# A nanobody against LSm7, substitution by substitution

An arginine sits in a loop bordering this site on the U6 snRNA-associated Sm-like protein LSm7 from Chromadorea, beside strands that mix hydrophobic and charged side chains. All structures and binding effects here are predictions, not measurements, and may be mistaken.

Target sequence: MPGEKDDSTRKKKESIVDLSRFIDKKIRVKFQGGREAAGVLKGYDALLNLVLDNAIEYLRDPDDPHKLTNDTRQLGLIVARGTAITVVAPNDGIE

Starting nanobody: EVQLVESGGGLVQAGGSLRLSCVASGIDISSNAMAWYRQPPGNERDWVATILRDSTVYADSVKGRFTVSRDNAKNTLYLQMNSLEPEDTATYYCWDYDNRIWGQGTLVTVSS

The predicted pose of the binder on its target:
């Protein structure tokens, strides 16, 4: 589910990434409504609420909502709510 | 009025223990993501620990020494601090991620 469209034979719904592998690593999170953030995963719970440290938000082009801009906003340490998350993936250039 | 009020700070010798309380009023924090932060004198606020519904996450500098818990019947968040070091000297704040509210802080001073 790393944000690529795929019309192949991927029939079963793989519902969860094993988040324990990503503790202390930078991850990328996409939210309902299209917002995206990245941060270092410090912890999570069974409802997939995530504690992200050094989090940044990637801002989208207001004229093209499919295109991220070069603009970012520092968020610091945040809790990303599991009910608002649509995609969790390793960050490009994984640390 | 909605507020978080910390208490339990004070002067303690290195190696000692303190328990801090954060009492919420006007809001129910029992299911909220909550945190403890601290601000050492002359420095920025540093993250200490976060409690989620069924897990707790600690900064590396306090892991194994500090424990966060809550008592939902009292609408209160706790920070148990053991094996205190002079570097733990700070004003300690609780933070409610859901309501985005800070407490007023309680000063902890650890002397050698």

Numbering is sequential along each chain, not by an antibody scheme. Initially, the binder's CDR2 lies across target Y44, D45, L47, N49 and V51, its framework W47 meets target K42, and its CDR3 Y97 covers target L77, I78 and V79.

## Round 1: D98S

Predicted affinity after D98S is sharply reduced. The binder's CDR3 aspartate only grazes target R81, yet with serine no reliable pose emerges. Even a loose attraction between opposite charges may matter here.

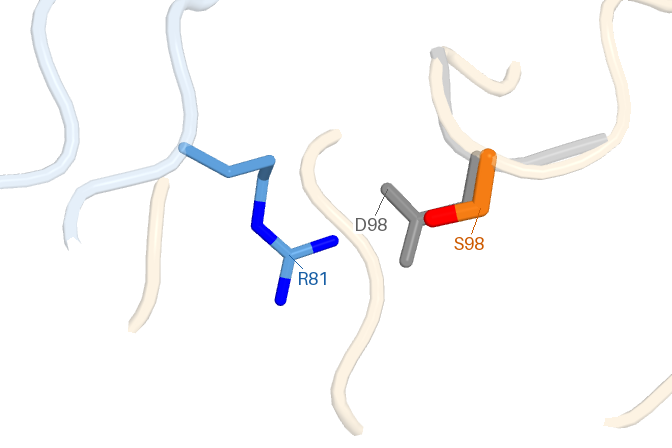
D98S overlaid on the earlier pose near target R81, with the old side chain gray, the new one orange and target residues blue. These views use one predicted model apiece and draw its polar contacts as dashes; the text counts only contacts that most of the models share.

## Round 2: T50R+Y97Q

Modelled binding after T50R+Y97Q is far worse than that of the running best, still the starting design. Binder T50 rests against target V51 and binder Y97 against target L77–V79, but the variant cannot be placed reliably. A long, charged arginine may suit the valine poorly, although the two substitutions are not separated.

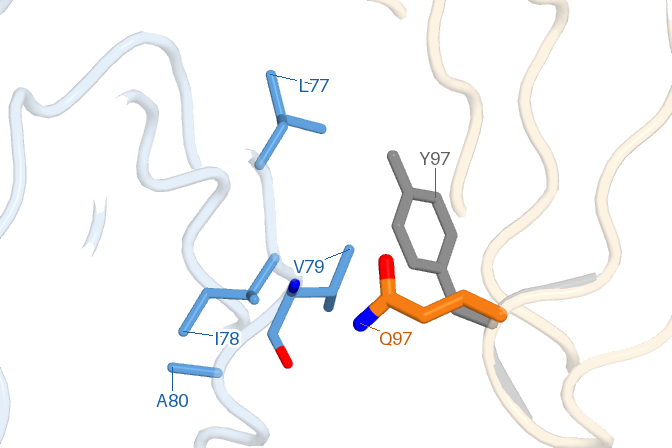
Y97Q overlaid on the earlier pose beside target L77, I78, V79 and A80.

## Round 3: D54P+Y97F

D54P+Y97F is predicted to hurt binding badly, leaving the pose uncertain. Binder D54 has no lasting contact, and phenylalanine retains the ring that meets target L77–V79. The contacts explain little, though proline could distort CDR2.

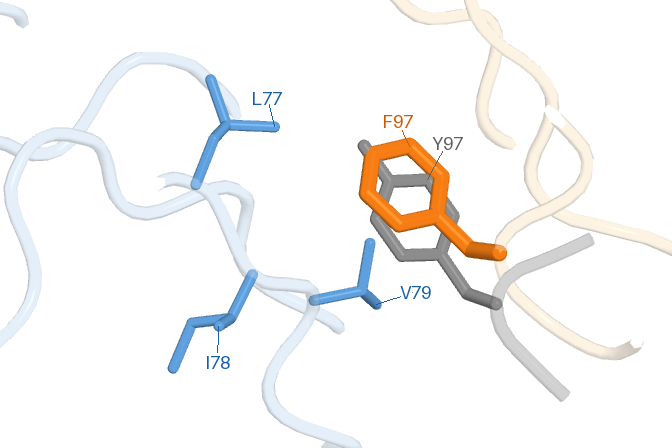
Y97F beside target L77, I78 and V79.

## Round 4: S31N+N32K+Y97Q

S31N+N32K+Y97Q greatly improves computed binding and becomes the running best. Binder Q97 trades the tyrosine's broad coverage for contact with target V79 and a hydrogen bond to its backbone, a natural partner for an amide. Elsewhere, binder V57 gains contact with target V51, and binder D60 forms a salt bridge with target K42.

Neither CDR1 position holds a contact before or after, but credit belongs to all three substitutions together. The glutamine's showing here does point suspicion at T50R in round 2.

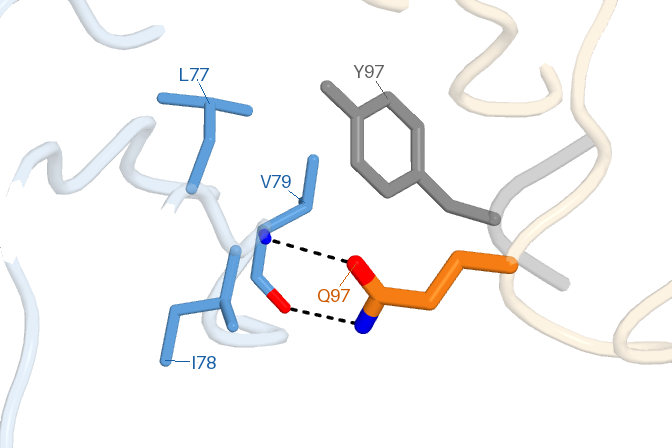
Y97Q beside target L77, I78 and V79.

## Round 5: Q97L

Q97L comes out as strongly affinity-reducing in the prediction, with no dependable pose. Leucine is similar in size to the binder's glutamine, but its side chain cannot hydrogen-bond to the backbone of target V79. Hydrophobic contact alone seems insufficient here.

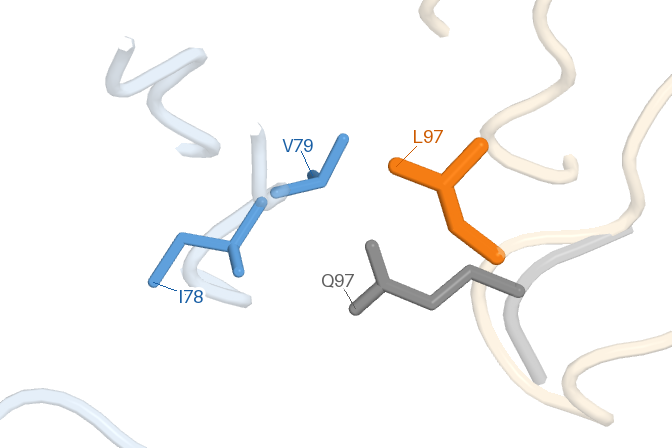
Q97L next to target I78 and V79.

## Round 6: R53L+D54E+S55N

Expected affinity after R53L+D54E+S55N falls steeply, and the pose is unresolved. In the running best, binder R53 touches target L47 and bonds through its backbone to target D45. Binder D54 and S55 hydrogen-bond to the backbones of target A46 and Y44, respectively. Changing three neighbors at once may upset this close fit.

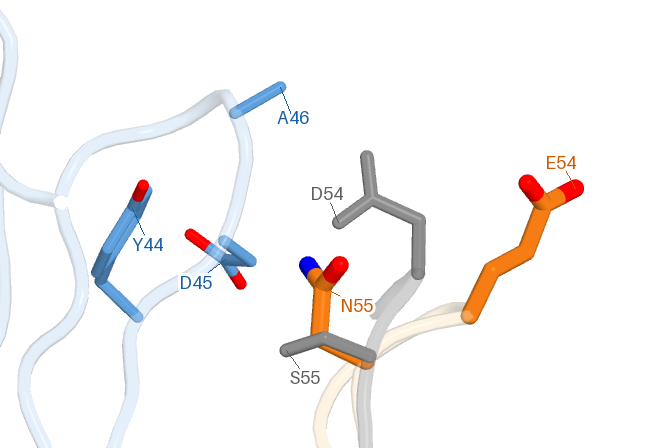
S55N and D54E overlaid on the earlier pose near target Y44, D45 and A46.

## Round 7: V57T+D98E

With V57T+D98E, predicted binding is far weaker than that of the running best, and no clear placement is found. Threonine adds a hydroxyl where binder V57 meets target K42, G43 and V51. Glutamate keeps the charge of binder D98, now salt-bridged to target R81, but reaches farther. Either mismatch could be responsible.

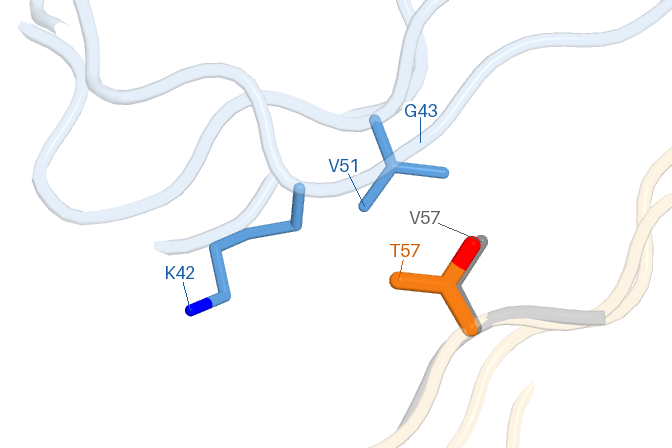
V57T overlaid on the earlier pose by target K42, G43 and V51.

## Round 8: L52Q+D54N+S55K

L52Q+D54N+S55K hurts modelled binding severely and yields no trustworthy complex. Binder L52 is central, touching target Y44, D45, N49, V51 and V79, and glutamine may fill that partly hydrophobic space poorly. Binder N54 and K55 could ease repulsion from target D45, but any benefit is masked.

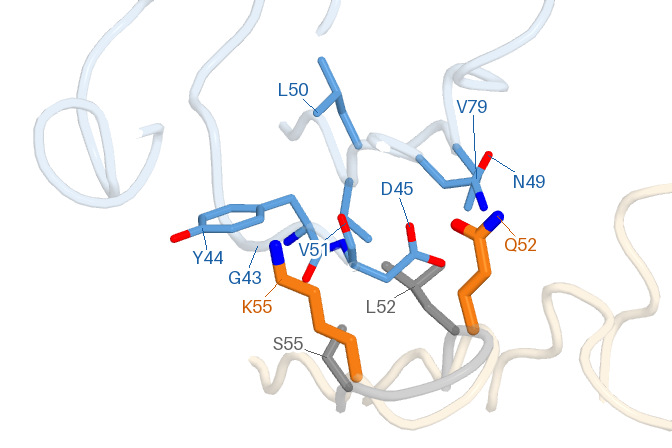
L52Q and S55K overlaid on the earlier pose among target G43, Y44, D45, N49, L50, V51 and V79.

## Round 9: D54S+D98S

D54S+D98S greatly reduces computed binding, and the pose becomes doubtful. Replacing binder D54 removes a like charge near target D45 but may disturb the bond to target A46. Binder S98 cannot keep the salt bridge to target R81 and, given round 1, is the likelier culprit.

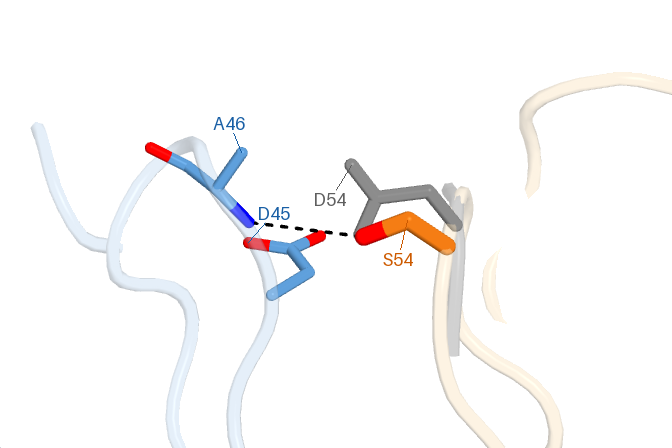
D54S near target D45 and A46.

## Round 10: L52K+Q97I+D98W

L52K+Q97I+D98W is predicted to be strongly affinity-reducing, with no settled pose. It puts a charge into the packing around binder L52 and removes the side chains that bond to target V79 and R81. Their separate costs are unknown.

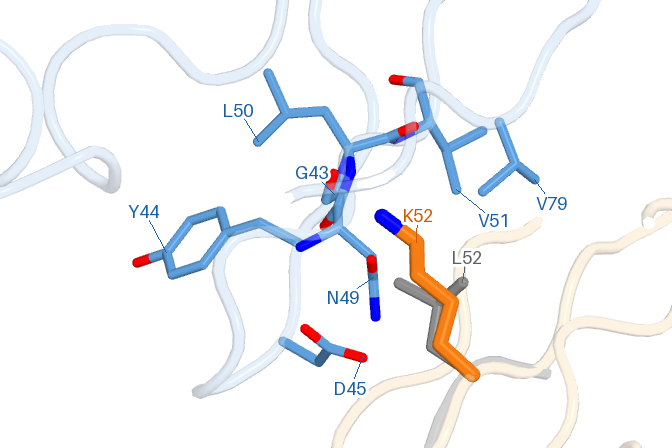
L52K overlaid on the earlier pose among target G43, Y44, D45, N49, L50, V51 and V79.

## Round 11: R53G+D98R

Modelled affinity after R53G+D98R drops heavily, and the binder has no reliable position. Glycine removes the binder side chain touching target L47 and may loosen CDR2. Arginine at binder position 98 would presumably repel target R81, which the aspartate attracts.

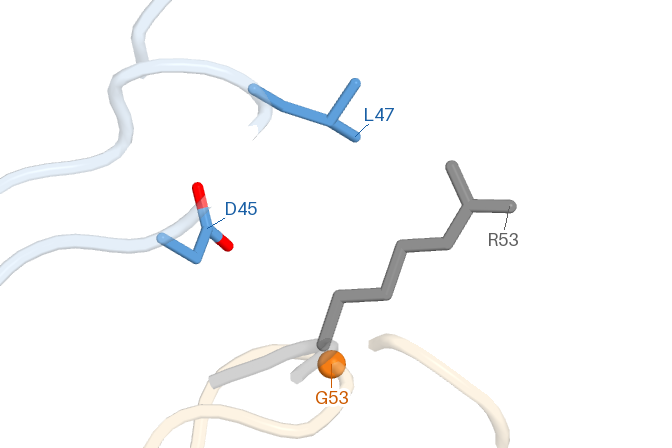
R53G overlaid on the earlier pose near target D45 and L47.

## Round 12: L52W

Expected binding after L52W is far worse than that of the running best, with no credible pose. Tryptophan is hydrophobic like the binder's leucine, so the likely problem is bulk in the space bounded by target Y44, D45, N49, V51 and V79.

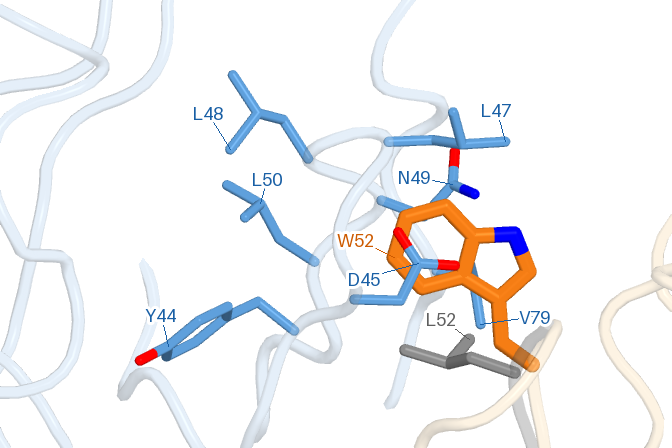
L52W overlaid on the earlier pose among target Y44, D45, L47, L48, N49, L50 and V79.

## Round 13: L52D+R53G+Y58E

L52D+R53G+Y58E is computed to hurt binding badly, and the complex is ill-defined. Binder D52 would exchange leucine's packing for a negative charge near target D45, while binder G53 gives up the side chain meeting target L47. Binder Y58 has no persistent contact to lose.

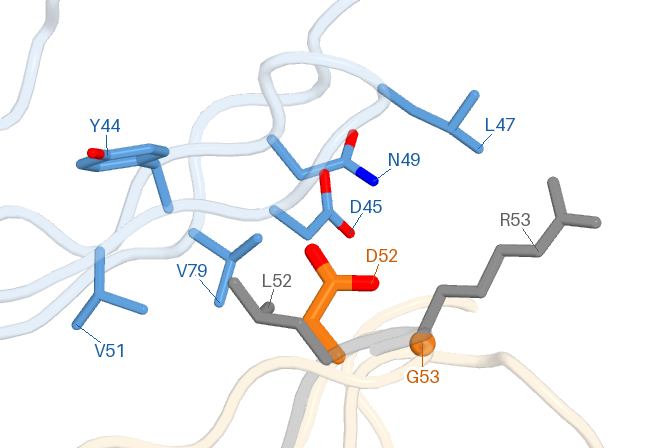
L52D and R53G overlaid on the earlier pose near target Y44, D45, L47, N49, V51 and V79.

## Round 14: T50V

T50V improves predicted binding and joins the running best. Binder position 50 still touches target V51, but a methyl replaces the hydroxyl, which plausibly suits that nonpolar neighbor. Binder W47 gains packing and a hydrogen bond with target D53, while binder L52 loses touch with target N49.

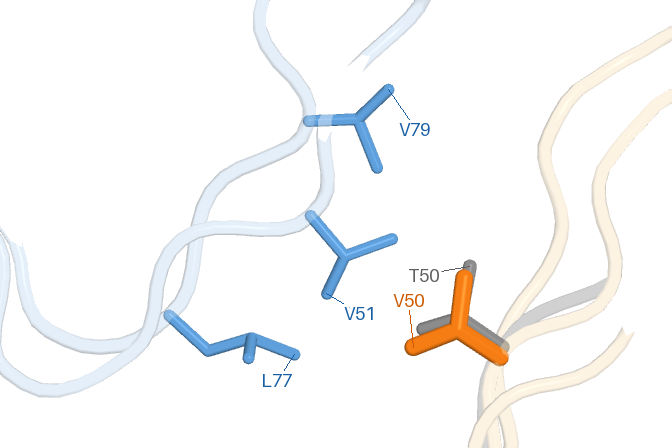
T50V beside target V51, L77 and V79.

## Round 15: D28T+S55M

D28T+S55M is affinity-enhancing in the model, and both substitutions carry forward. Binder M55 gives up serine's hydrogen bond to the target Y44 backbone and spreads across target Y44, D45, N49 and V51. Binder L52 withdraws from three of these but regains target N49. Binder V50 also reaches target L77, and binder N31 makes a backbone hydrogen bond with target R81.

Flexible methionine seems well suited to this mixed surface. Binder position 28 stays out of contact, but its contribution is not isolated.

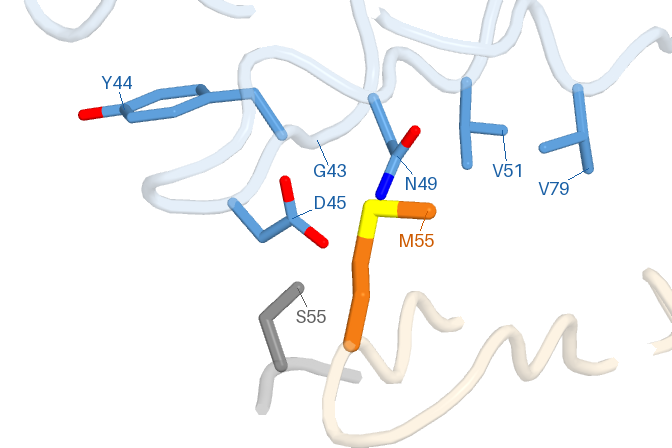
S55M among target G43, Y44, D45, N49, V51 and V79.

## Round 16: N31Y+L52N+D98G

Predicted affinity after N31Y+L52N+D98G is reduced, though a pose survives. Binder Y31 and G98 lose the hydrogen bond and salt bridge to target R81, and binder N52 touches target V79 in place of N49 and R81. The bridge from binder D60 to target K42 also disappears. These links probably add strength, though docking remains possible without them.

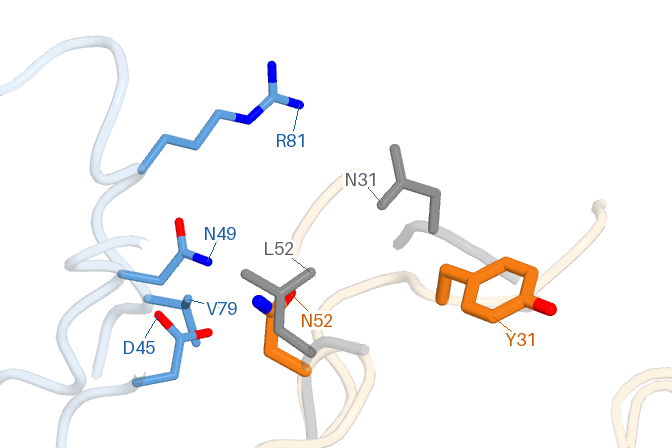
L52N and N31Y near target D45, N49, V79 and R81.

## Round 17: V50T+L52E+Q97Y

Computed binding after V50T+L52E+Q97Y is far below that of the running best, with no convincing pose. Binder T50 returns a hydroxyl beside target V51 and L77, binder E52 replaces leucine with a charge, and binder Y97 removes the amide bonded to target V79. Any of these could contribute.

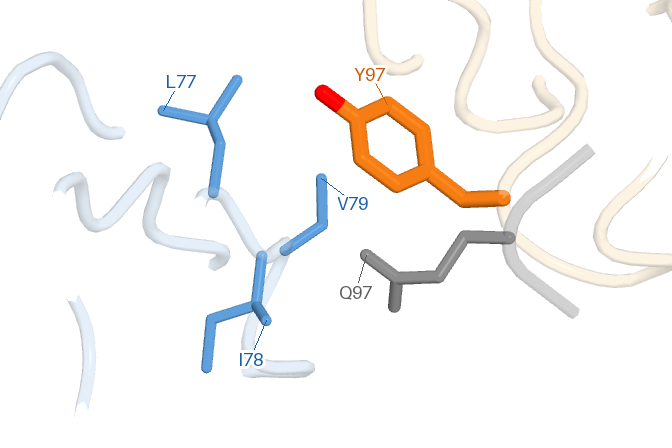
Q97Y beside target L77, I78 and V79.

## The resulting design

The best design, from round 15, carries D28T+S31N+N32K+T50V+S55M+Y97Q and is predicted to bind far better than the start, with a confidently modelled interface.

Final nanobody: EVQLVESGGGLVQAGGSLRLSCVASGITISNKAMAWYRQPPGNERDWVAVILRDMTVYADSVKGRFTVSRDNAKNTLYLQMNSLEPEDTATYYCWDQDNRIWGQGTLVTVSS

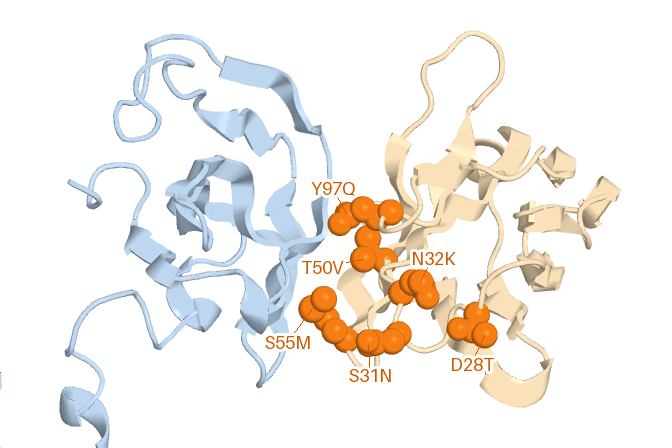
The final complex, with the target pale blue, the binder pale orange and side chains that differ from the start as orange spheres.

## What this target wants

The predictions favor nonpolar coverage around target V51, supplied by binder V50, M55 and V57, with leucine alongside at binder position 52. They favor glutamine at binder position 97 to hydrogen-bond with the target V79 backbone, while binder A33 touches the same residue. Around this core, binder D98 pairs with target R81, which also meets binder N31 and L52. Binder D60 pairs with target K42, and binder W47 spans target K42, D53 and L77.

Single substitutions give the firmest guidance: the predictions prefer valine to threonine at binder position 50, and disfavor tryptophan at 52, leucine at 97 and serine at 98. Combined substitutions suggest, less certainly, avoiding charge at binder positions 50 and 52, changes to binder R53 and D54, and any replacement of binder D98, even glutamate.